Designing a nanobody against a ChsH2 OB-fold domain

A lone phenylalanine stands out among the mostly aliphatic and polar residues of one site on the ChsH2 C-terminal OB-fold domain-containing protein from Pseudoteredinibacter. It lies in a loop, and the rest of the site is built from strands, other loops and a few helical residues. A 121-residue nanobody was modelled against this surface and altered step by step. All structures and binding effects described here were computed, and only experiments could confirm them.

Target sequence: MVGQSINGHGPWAEYQQRLNAGQFCIQQGGNGDYFFYPRVNVPAQGGTDWQWVEASGRASIYSLSRIPQRPERGGDYYVAIVELAEGPRLMSQLRLNLDAQPQIGDSVLAIIEQKEDADALLVFQHGEVA

Starting nanobody sequence: EVQLVESGGGLVQPGGSLRLSCAASGRTYIIGIMGWFRQAPGKGRELVASIYTPGGSTYYPDSVEGRFTISRDNAKRMVYLQMNSLRAEDTAVYYCAALIVDYGTDTPAYWGQGTQVTVSS

Residues are numbered sequentially along each chain, not by an antibody scheme. In the starting model, the binder's CDR1 ran alongside the target, with the backbones of R27, Y29 and I31 hydrogen-bonded to those of target E116, Q114 and I112, respectively. Binder R27 also formed a salt bridge with E116, and binder I30 and I33 rested against target I111 and L109. In CDR2, Y52 lay against target G57, L109, A110 and V129, while I100 in CDR3 met target I111 and Q125. Framework residues N74 and R77 added hydrogen bonds to target G22 and Q114.

Step 1. When I30L/T53I/S57L was made in the starting binder, predicted binding went down sharply. Binder I30 had rested against target I111, whereas in CDR2, T53 had no steady partner and S57 only grazed target V129. The variant could not be placed reliably on the target. Leucine is as hydrophobic as isoleucine but branches farther from the backbone, so it may have fitted I111 less well, although either CDR2 replacement could also have been responsible.

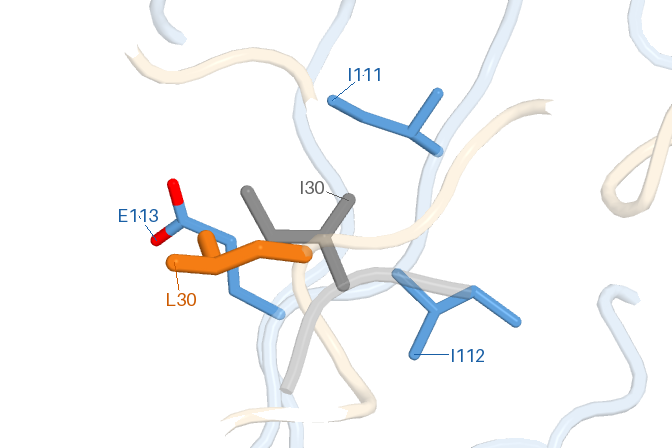
I30L overlaid on the earlier pose near target I111, I112 and E113, with the old side chain gray, the new one orange and target residues blue. Here and below, any dashes link polar atoms that lie close in one sampled model; a bond that most other predictions lack is treated as absent in the text.

Step 2. The G32F variant was predicted to bind far more weakly than the starting design. Binder G32, in CDR1, had made only glancing contact with target I111, and with phenylalanine there, no dependable binding pose emerged. Glycine takes up almost no room and permits backbone angles that other residues resist. The ring probably crowded the target strand or distorted the loop.

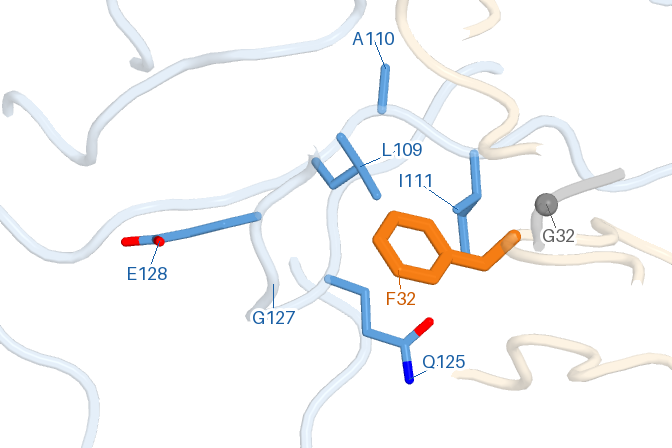
G32F overlaid on the earlier pose near target L109, A110, I111 and Q125.

Step 3. With Y29F/S57N/I100L, the computed affinity fell steeply. Binder Y29 had paired its backbone with target Q114, S57 had brushed V129, and I100 had lain against I111 and Q125. The replacements were chemically modest: a hydroxyl removed, one polar group exchanged for another and a branch moved. Even so, the model found no convincing arrangement for the complex, and the loss could not be assigned to any one of them.

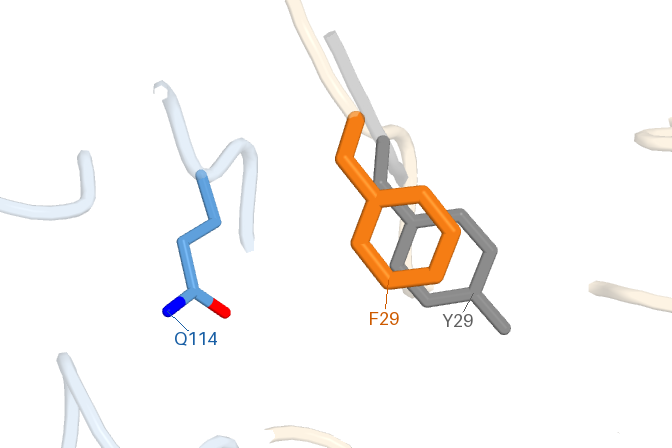
Y29F beside target Q114.

Step 4. Given P54I, the variant was expected to surpass the starting design in binding by a wide margin. Binder P54, in CDR2, had only skimmed target G22, E54, A110 and I112. Isoleucine settled against F24, A110, I111 and I112, which suggests that its longer, branched side chain filled a hydrophobic patch that proline had left poorly covered. Binder Y52 also gained a hydrogen bond to the backbone of target G57, and Y103 gained one to target E113, while I33 loosened its contact with L109. P54I was carried forward, and this variant became the best design so far.

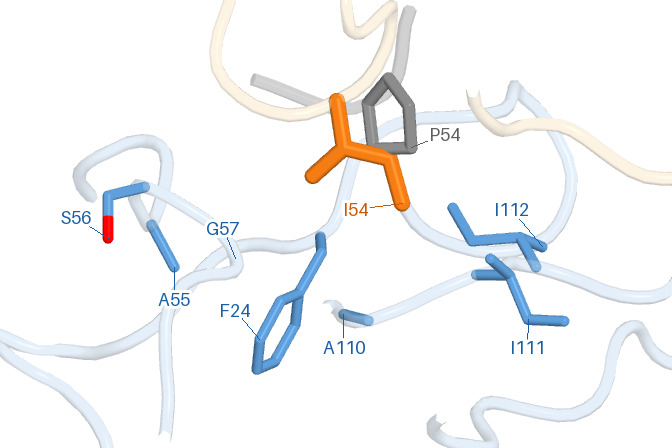
P54I among target F24, G57, A110, I111 and I112.

Step 5. The modelled outcome of I33F for engagement of the target was a large loss. In the best design so far, binder I33 of CDR1 lay lightly against target L109. Phenylalanine reached target V129 instead, and binder Y52 lost its own contact with that residue. The larger ring seems to have competed with Y52 for the same surface, so the new hydrophobic contact came at the cost of an existing one.

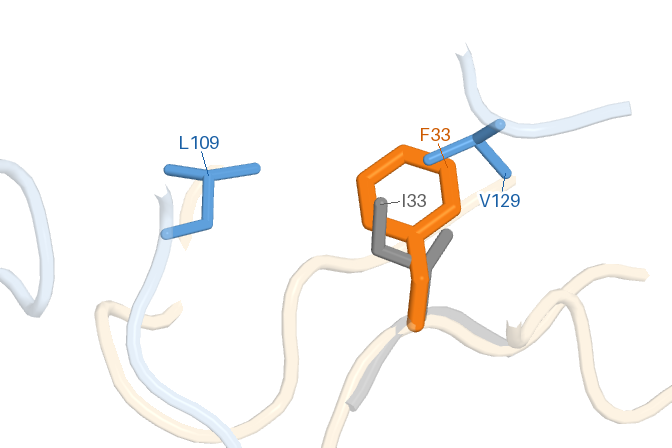
I33F beside target L109 and V129.

Step 6. The computed effect of Y29F/I54A/Y103R on binding was strongly unfavorable. Binder Y29 had been paired with target Q114, I54 had covered the patch around F24, and Y103 in CDR3 had leaned on target R95 while hydrogen-bonding to E113. The variant had no reliable pose. Alanine was probably too short to cover the patch, and arginine may have been repelled by R95, but neither effect could be separated from that of Y29F.

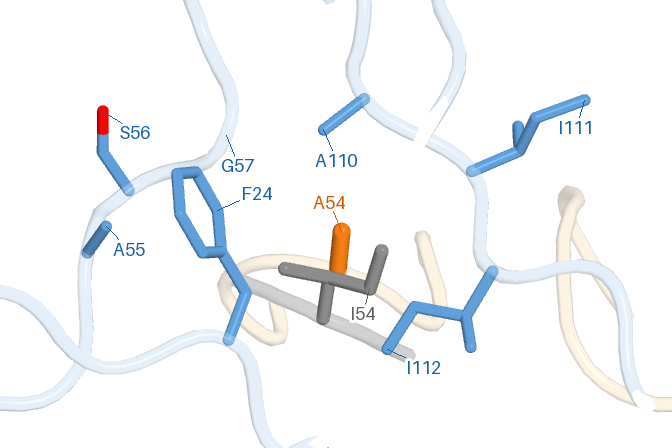
I54A overlaid on the earlier pose near target F24, A110, I111 and I112.

Step 7. When Y29F/V101L/Y103D was introduced, predicted binding dropped far below that of the best design so far. Binder F29 kept the backbone hydrogen bond to target Q114. In CDR3, position 101 exchanged target N97 for Q125, and D103 merely brushed N97, having given up the tyrosine's contacts with R95 and E113. Elsewhere, binder I31, Y52 and I100 drew away from target G22, V129 and Q125, respectively. A short acidic side chain is a poor partner for a glutamate, so Y103D was a plausible contributor, though it was not tested alone.

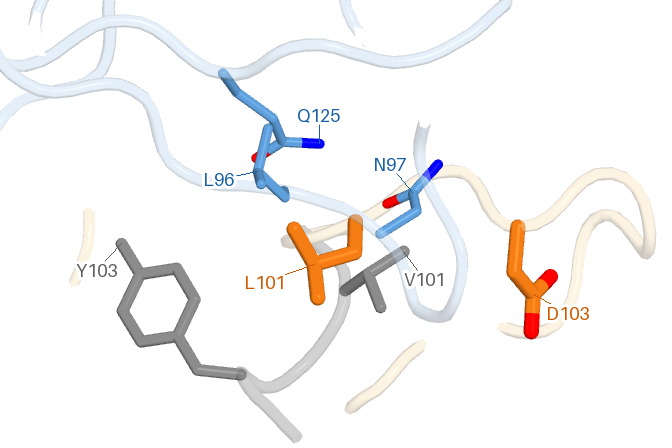
Y103D and V101L near target L96, N97 and Q125, with the old binder laid onto the new pose.

Step 8. The V101L variant was predicted to bind about as well as the best design so far. Binder position 101 again moved from target N97 to Q125, and neighboring I100 again lost its contact with Q125. One contact was apparently traded for another, and the replacement was not kept at this step. The loss in step 7 therefore probably arose from Y29F, Y103D or the combination.

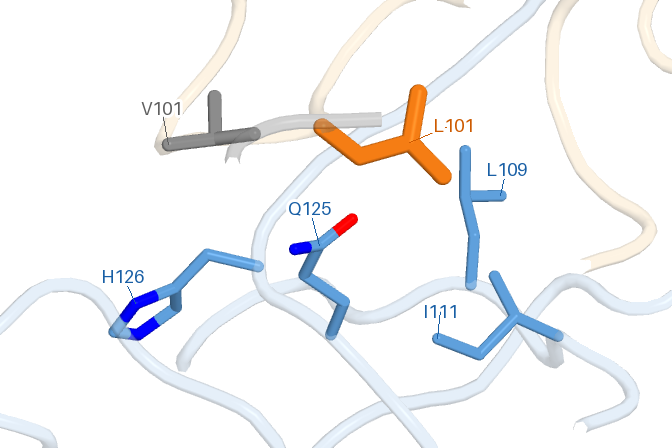
V101L near target L109, I111, Q125 and H126, with the old binder laid onto the new pose.

Step 9. With D106N, the computed affinity stayed about where it was. Binder D106, in CDR3, had sat close to target D99, an unfavorable pairing of negative charges. Asparagine removed that pairing but found no lasting partner, and binder Y103 lost its hydrogen bond to target E113. The two effects may have cancelled, or both may have been minor. The best design so far was unchanged.

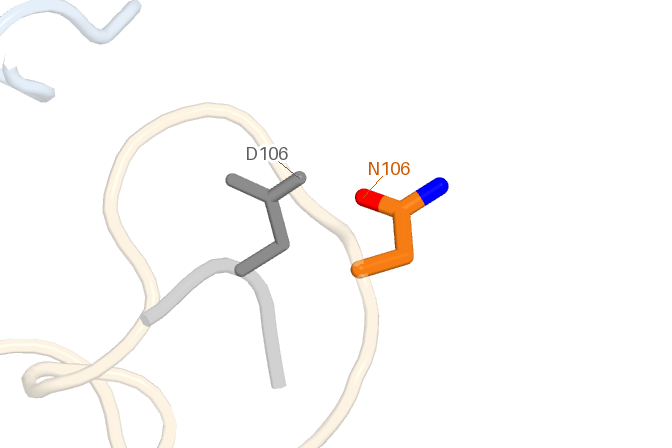
D106N, with the old binder laid onto the new pose and no target residue close enough to be drawn.

Step 10. Given V101L/D106L/T107K, the variant was expected to surpass the best design so far in binding the target. Binder L101 left target N97 to nestle against L109, Q125 and G127, and formed a backbone hydrogen bond with Q125. L106 removed the negative charge near D99 and lightly touched V129, while K107, like the threonine before it, had no steady partner. Binder Y103 moved from target R95 and E113 to N97 and D99, I33 gained contact with V129, and I100 let go of Q125. Since neither V101L nor neutralizing position 106 had helped alone, the gain may have come from a joint reseating of CDR3, with no single replacement shown to be responsible. All three were carried forward alongside P54I.

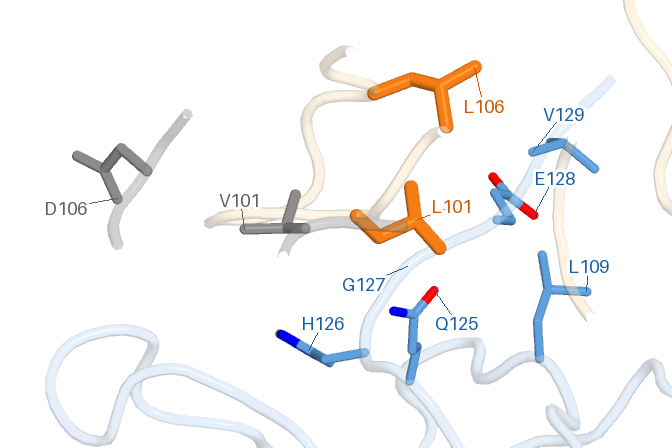
V101L and D106L near target L109, Q125, G127 and V129, with the old binder laid onto the new pose.

Step 11. For engagement of the target, the predicted outcome of Y29K was a large loss. Lysine preserved the backbone hydrogen bond from binder position 29 to target Q114, but binder I31 lost its contacts with G22 and Q114. Tyrosine may therefore have helped to shape CDR1 and position I31, a role that the backbone bond alone did not fill. Its hydroxyl might also matter, since every variant containing Y29F had scored poorly, though always with other replacements.

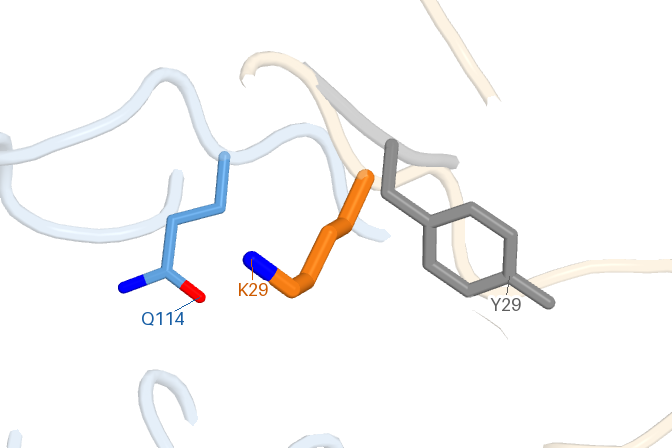
Y29K beside target Q114.

Step 12. The modelled effect of Y29I/I31G/G55Y on binding was markedly unfavorable. Binder I29 lost the backbone bond to target Q114 and only skimmed I112, E113 and Q114. G31 kept its backbone bond to I112 but had no side chain to lay against G22, I112 and Q114. In CDR2, Y55 pressed against target A55 and S56, which glycine had scarcely reached. Binder I30 also left target I111, and hydrogen bonds from binder S57 to target R58 and from binder A75 to target A21 disappeared. The pattern suggested a loosened CDR1 for which the new tyrosine contact could not compensate, although the individual effects were unresolved.

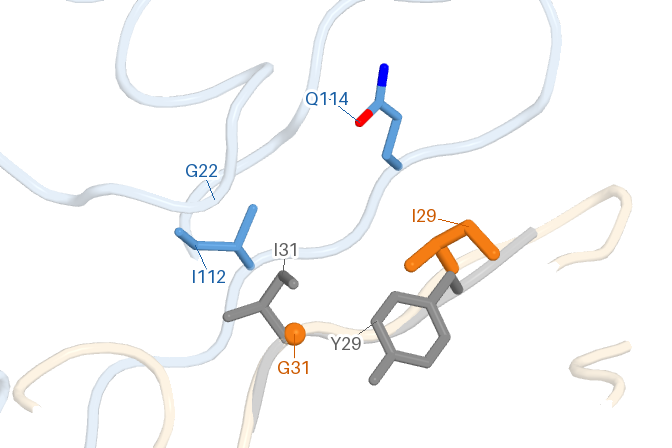
I31G and Y29I beside target G22, I112 and Q114.

Step 13. When I30K was made, predicted binding went down steeply. Binder I30 had lain against target I111, and the lysine variant yielded no trustworthy pose. A flexible, charged side chain was presumably a poor partner for that hydrophobic surface. Together with step 1, this hinted that the shape of isoleucine mattered as well, though only I30K was tested alone.

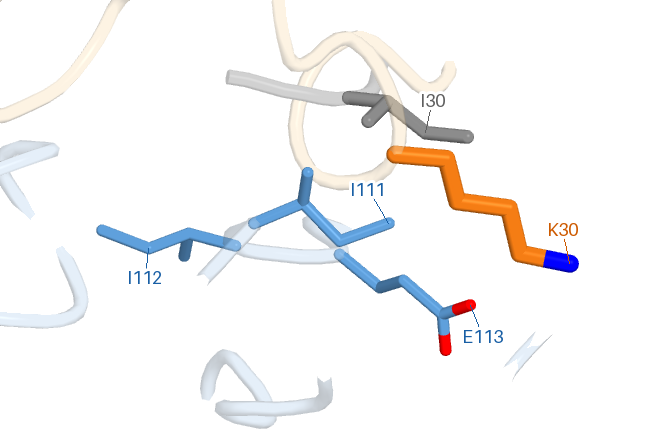
I30K overlaid on the earlier pose near target I111, I112 and E113.

Step 14. The Y103K variant was predicted to bind on par with the best design so far. Binder Y103 had rested against target N97, D99 and A100, whereas lysine formed a salt bridge with D99. The charge pair apparently made up for the lost ring contacts without exceeding them, as often happens when water competes for both charges. Tyrosine was retained.

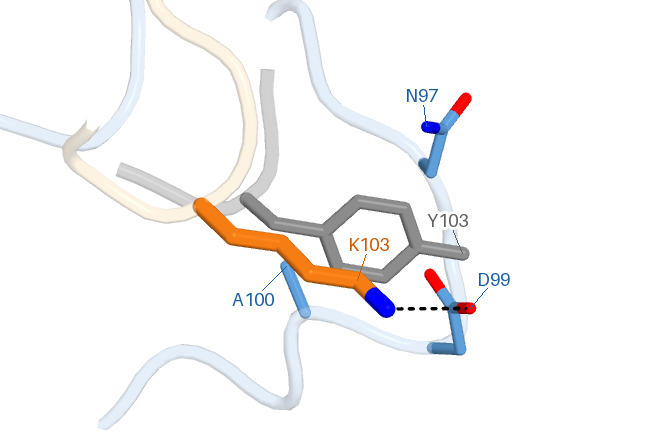
Y103K near target N97, D99 and A100.

Step 15. With I54R, the computed affinity fell sharply. Binder I54 had been seated against target F24, A110, I111 and I112, and with arginine in its place the complex could not be modelled with confidence. This patch offers nonpolar side chains, so forcing a long, charged group into it was probably costly.

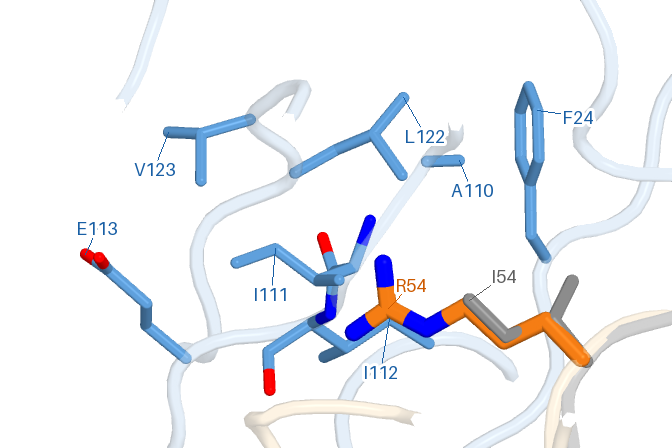
I54R overlaid on the earlier pose near target F24, A110, I111 and I112.

Step 16. Given Y29D/I54F/Y103D, the variant was expected to fall far short of the best design so far in binding. Binder Y29 had paired with target Q114, I54 had filled the patch at F24, and Y103 had lain against N97, D99 and A100. No dependable pose remained. Aspartate may have failed to support CDR1 at position 29 or been repelled by target D99 at position 103, and phenylalanine may have been too bulky at position 54. These possibilities could not be told apart.

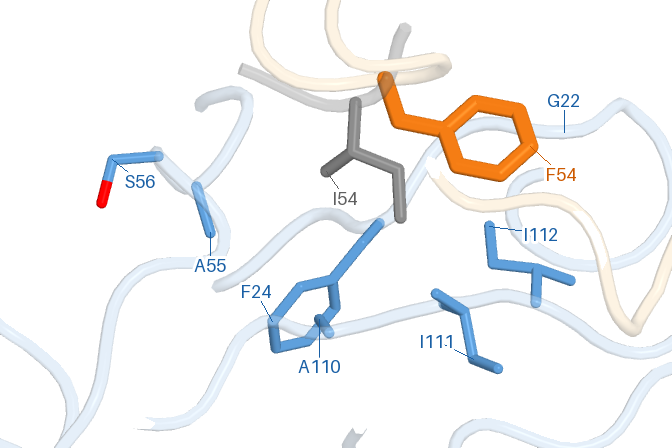
I54F overlaid on the earlier pose near target F24, A110, I111 and I112.

The best design overall was that of step 10, P54I/V101L/D106L/T107K. It had a confidently modelled interface and was predicted to bind far better than the starting nanobody.

Final nanobody sequence: EVQLVESGGGLVQPGGSLRLSCAASGRTYIIGIMGWFRQAPGKGRELVASIYTIGGSTYYPDSVEGRFTISRDNAKRMVYLQMNSLRAEDTAVYYCAALILDYGTLKPAYWGQGTQVTVSS

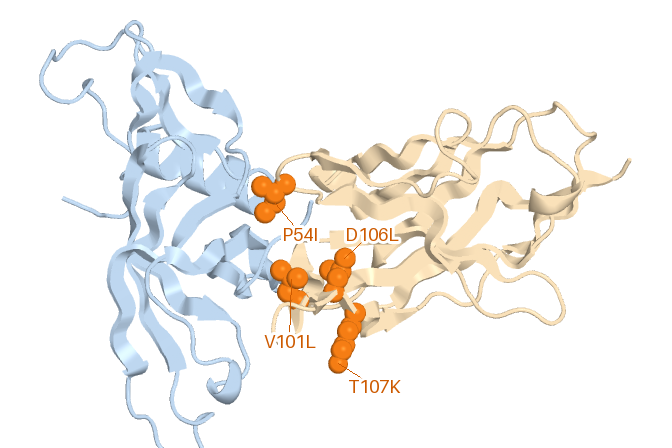
The whole final complex, with the target pale blue, the binder pale orange and side chains that differ from the start shown as orange spheres.

The predictions favored a binder that pairs its backbone with target I112, Q114 and E116 and covers the nearby nonpolar surface with closely fitting side chains. In CDR1, this meant arginine at 27 opposite E116, tyrosine at 29, isoleucines at 30, 31 and 33, and glycine at 32. In CDR2, it meant a medium-sized, branched hydrophobic residue at 54, with isoleucine the best tried against target F24 and A110 to I112. Binder Y52, N74 and R77 supplied further contacts but were never varied. In CDR3, leucine at 101 was favored against target L109, Q125 and G127 when accompanied by L106 and K107, and position 103 accepted tyrosine or lysine beside target D99. The predictions argued against positive charge at 29, 30 or 54 and against a bulky ring at 32 or 33. Less certainly, because these came only in combinations, they also disfavored other departures from tyrosine at 29, removal of the side chain at 31, alanine or phenylalanine at 54, and aspartate at 103.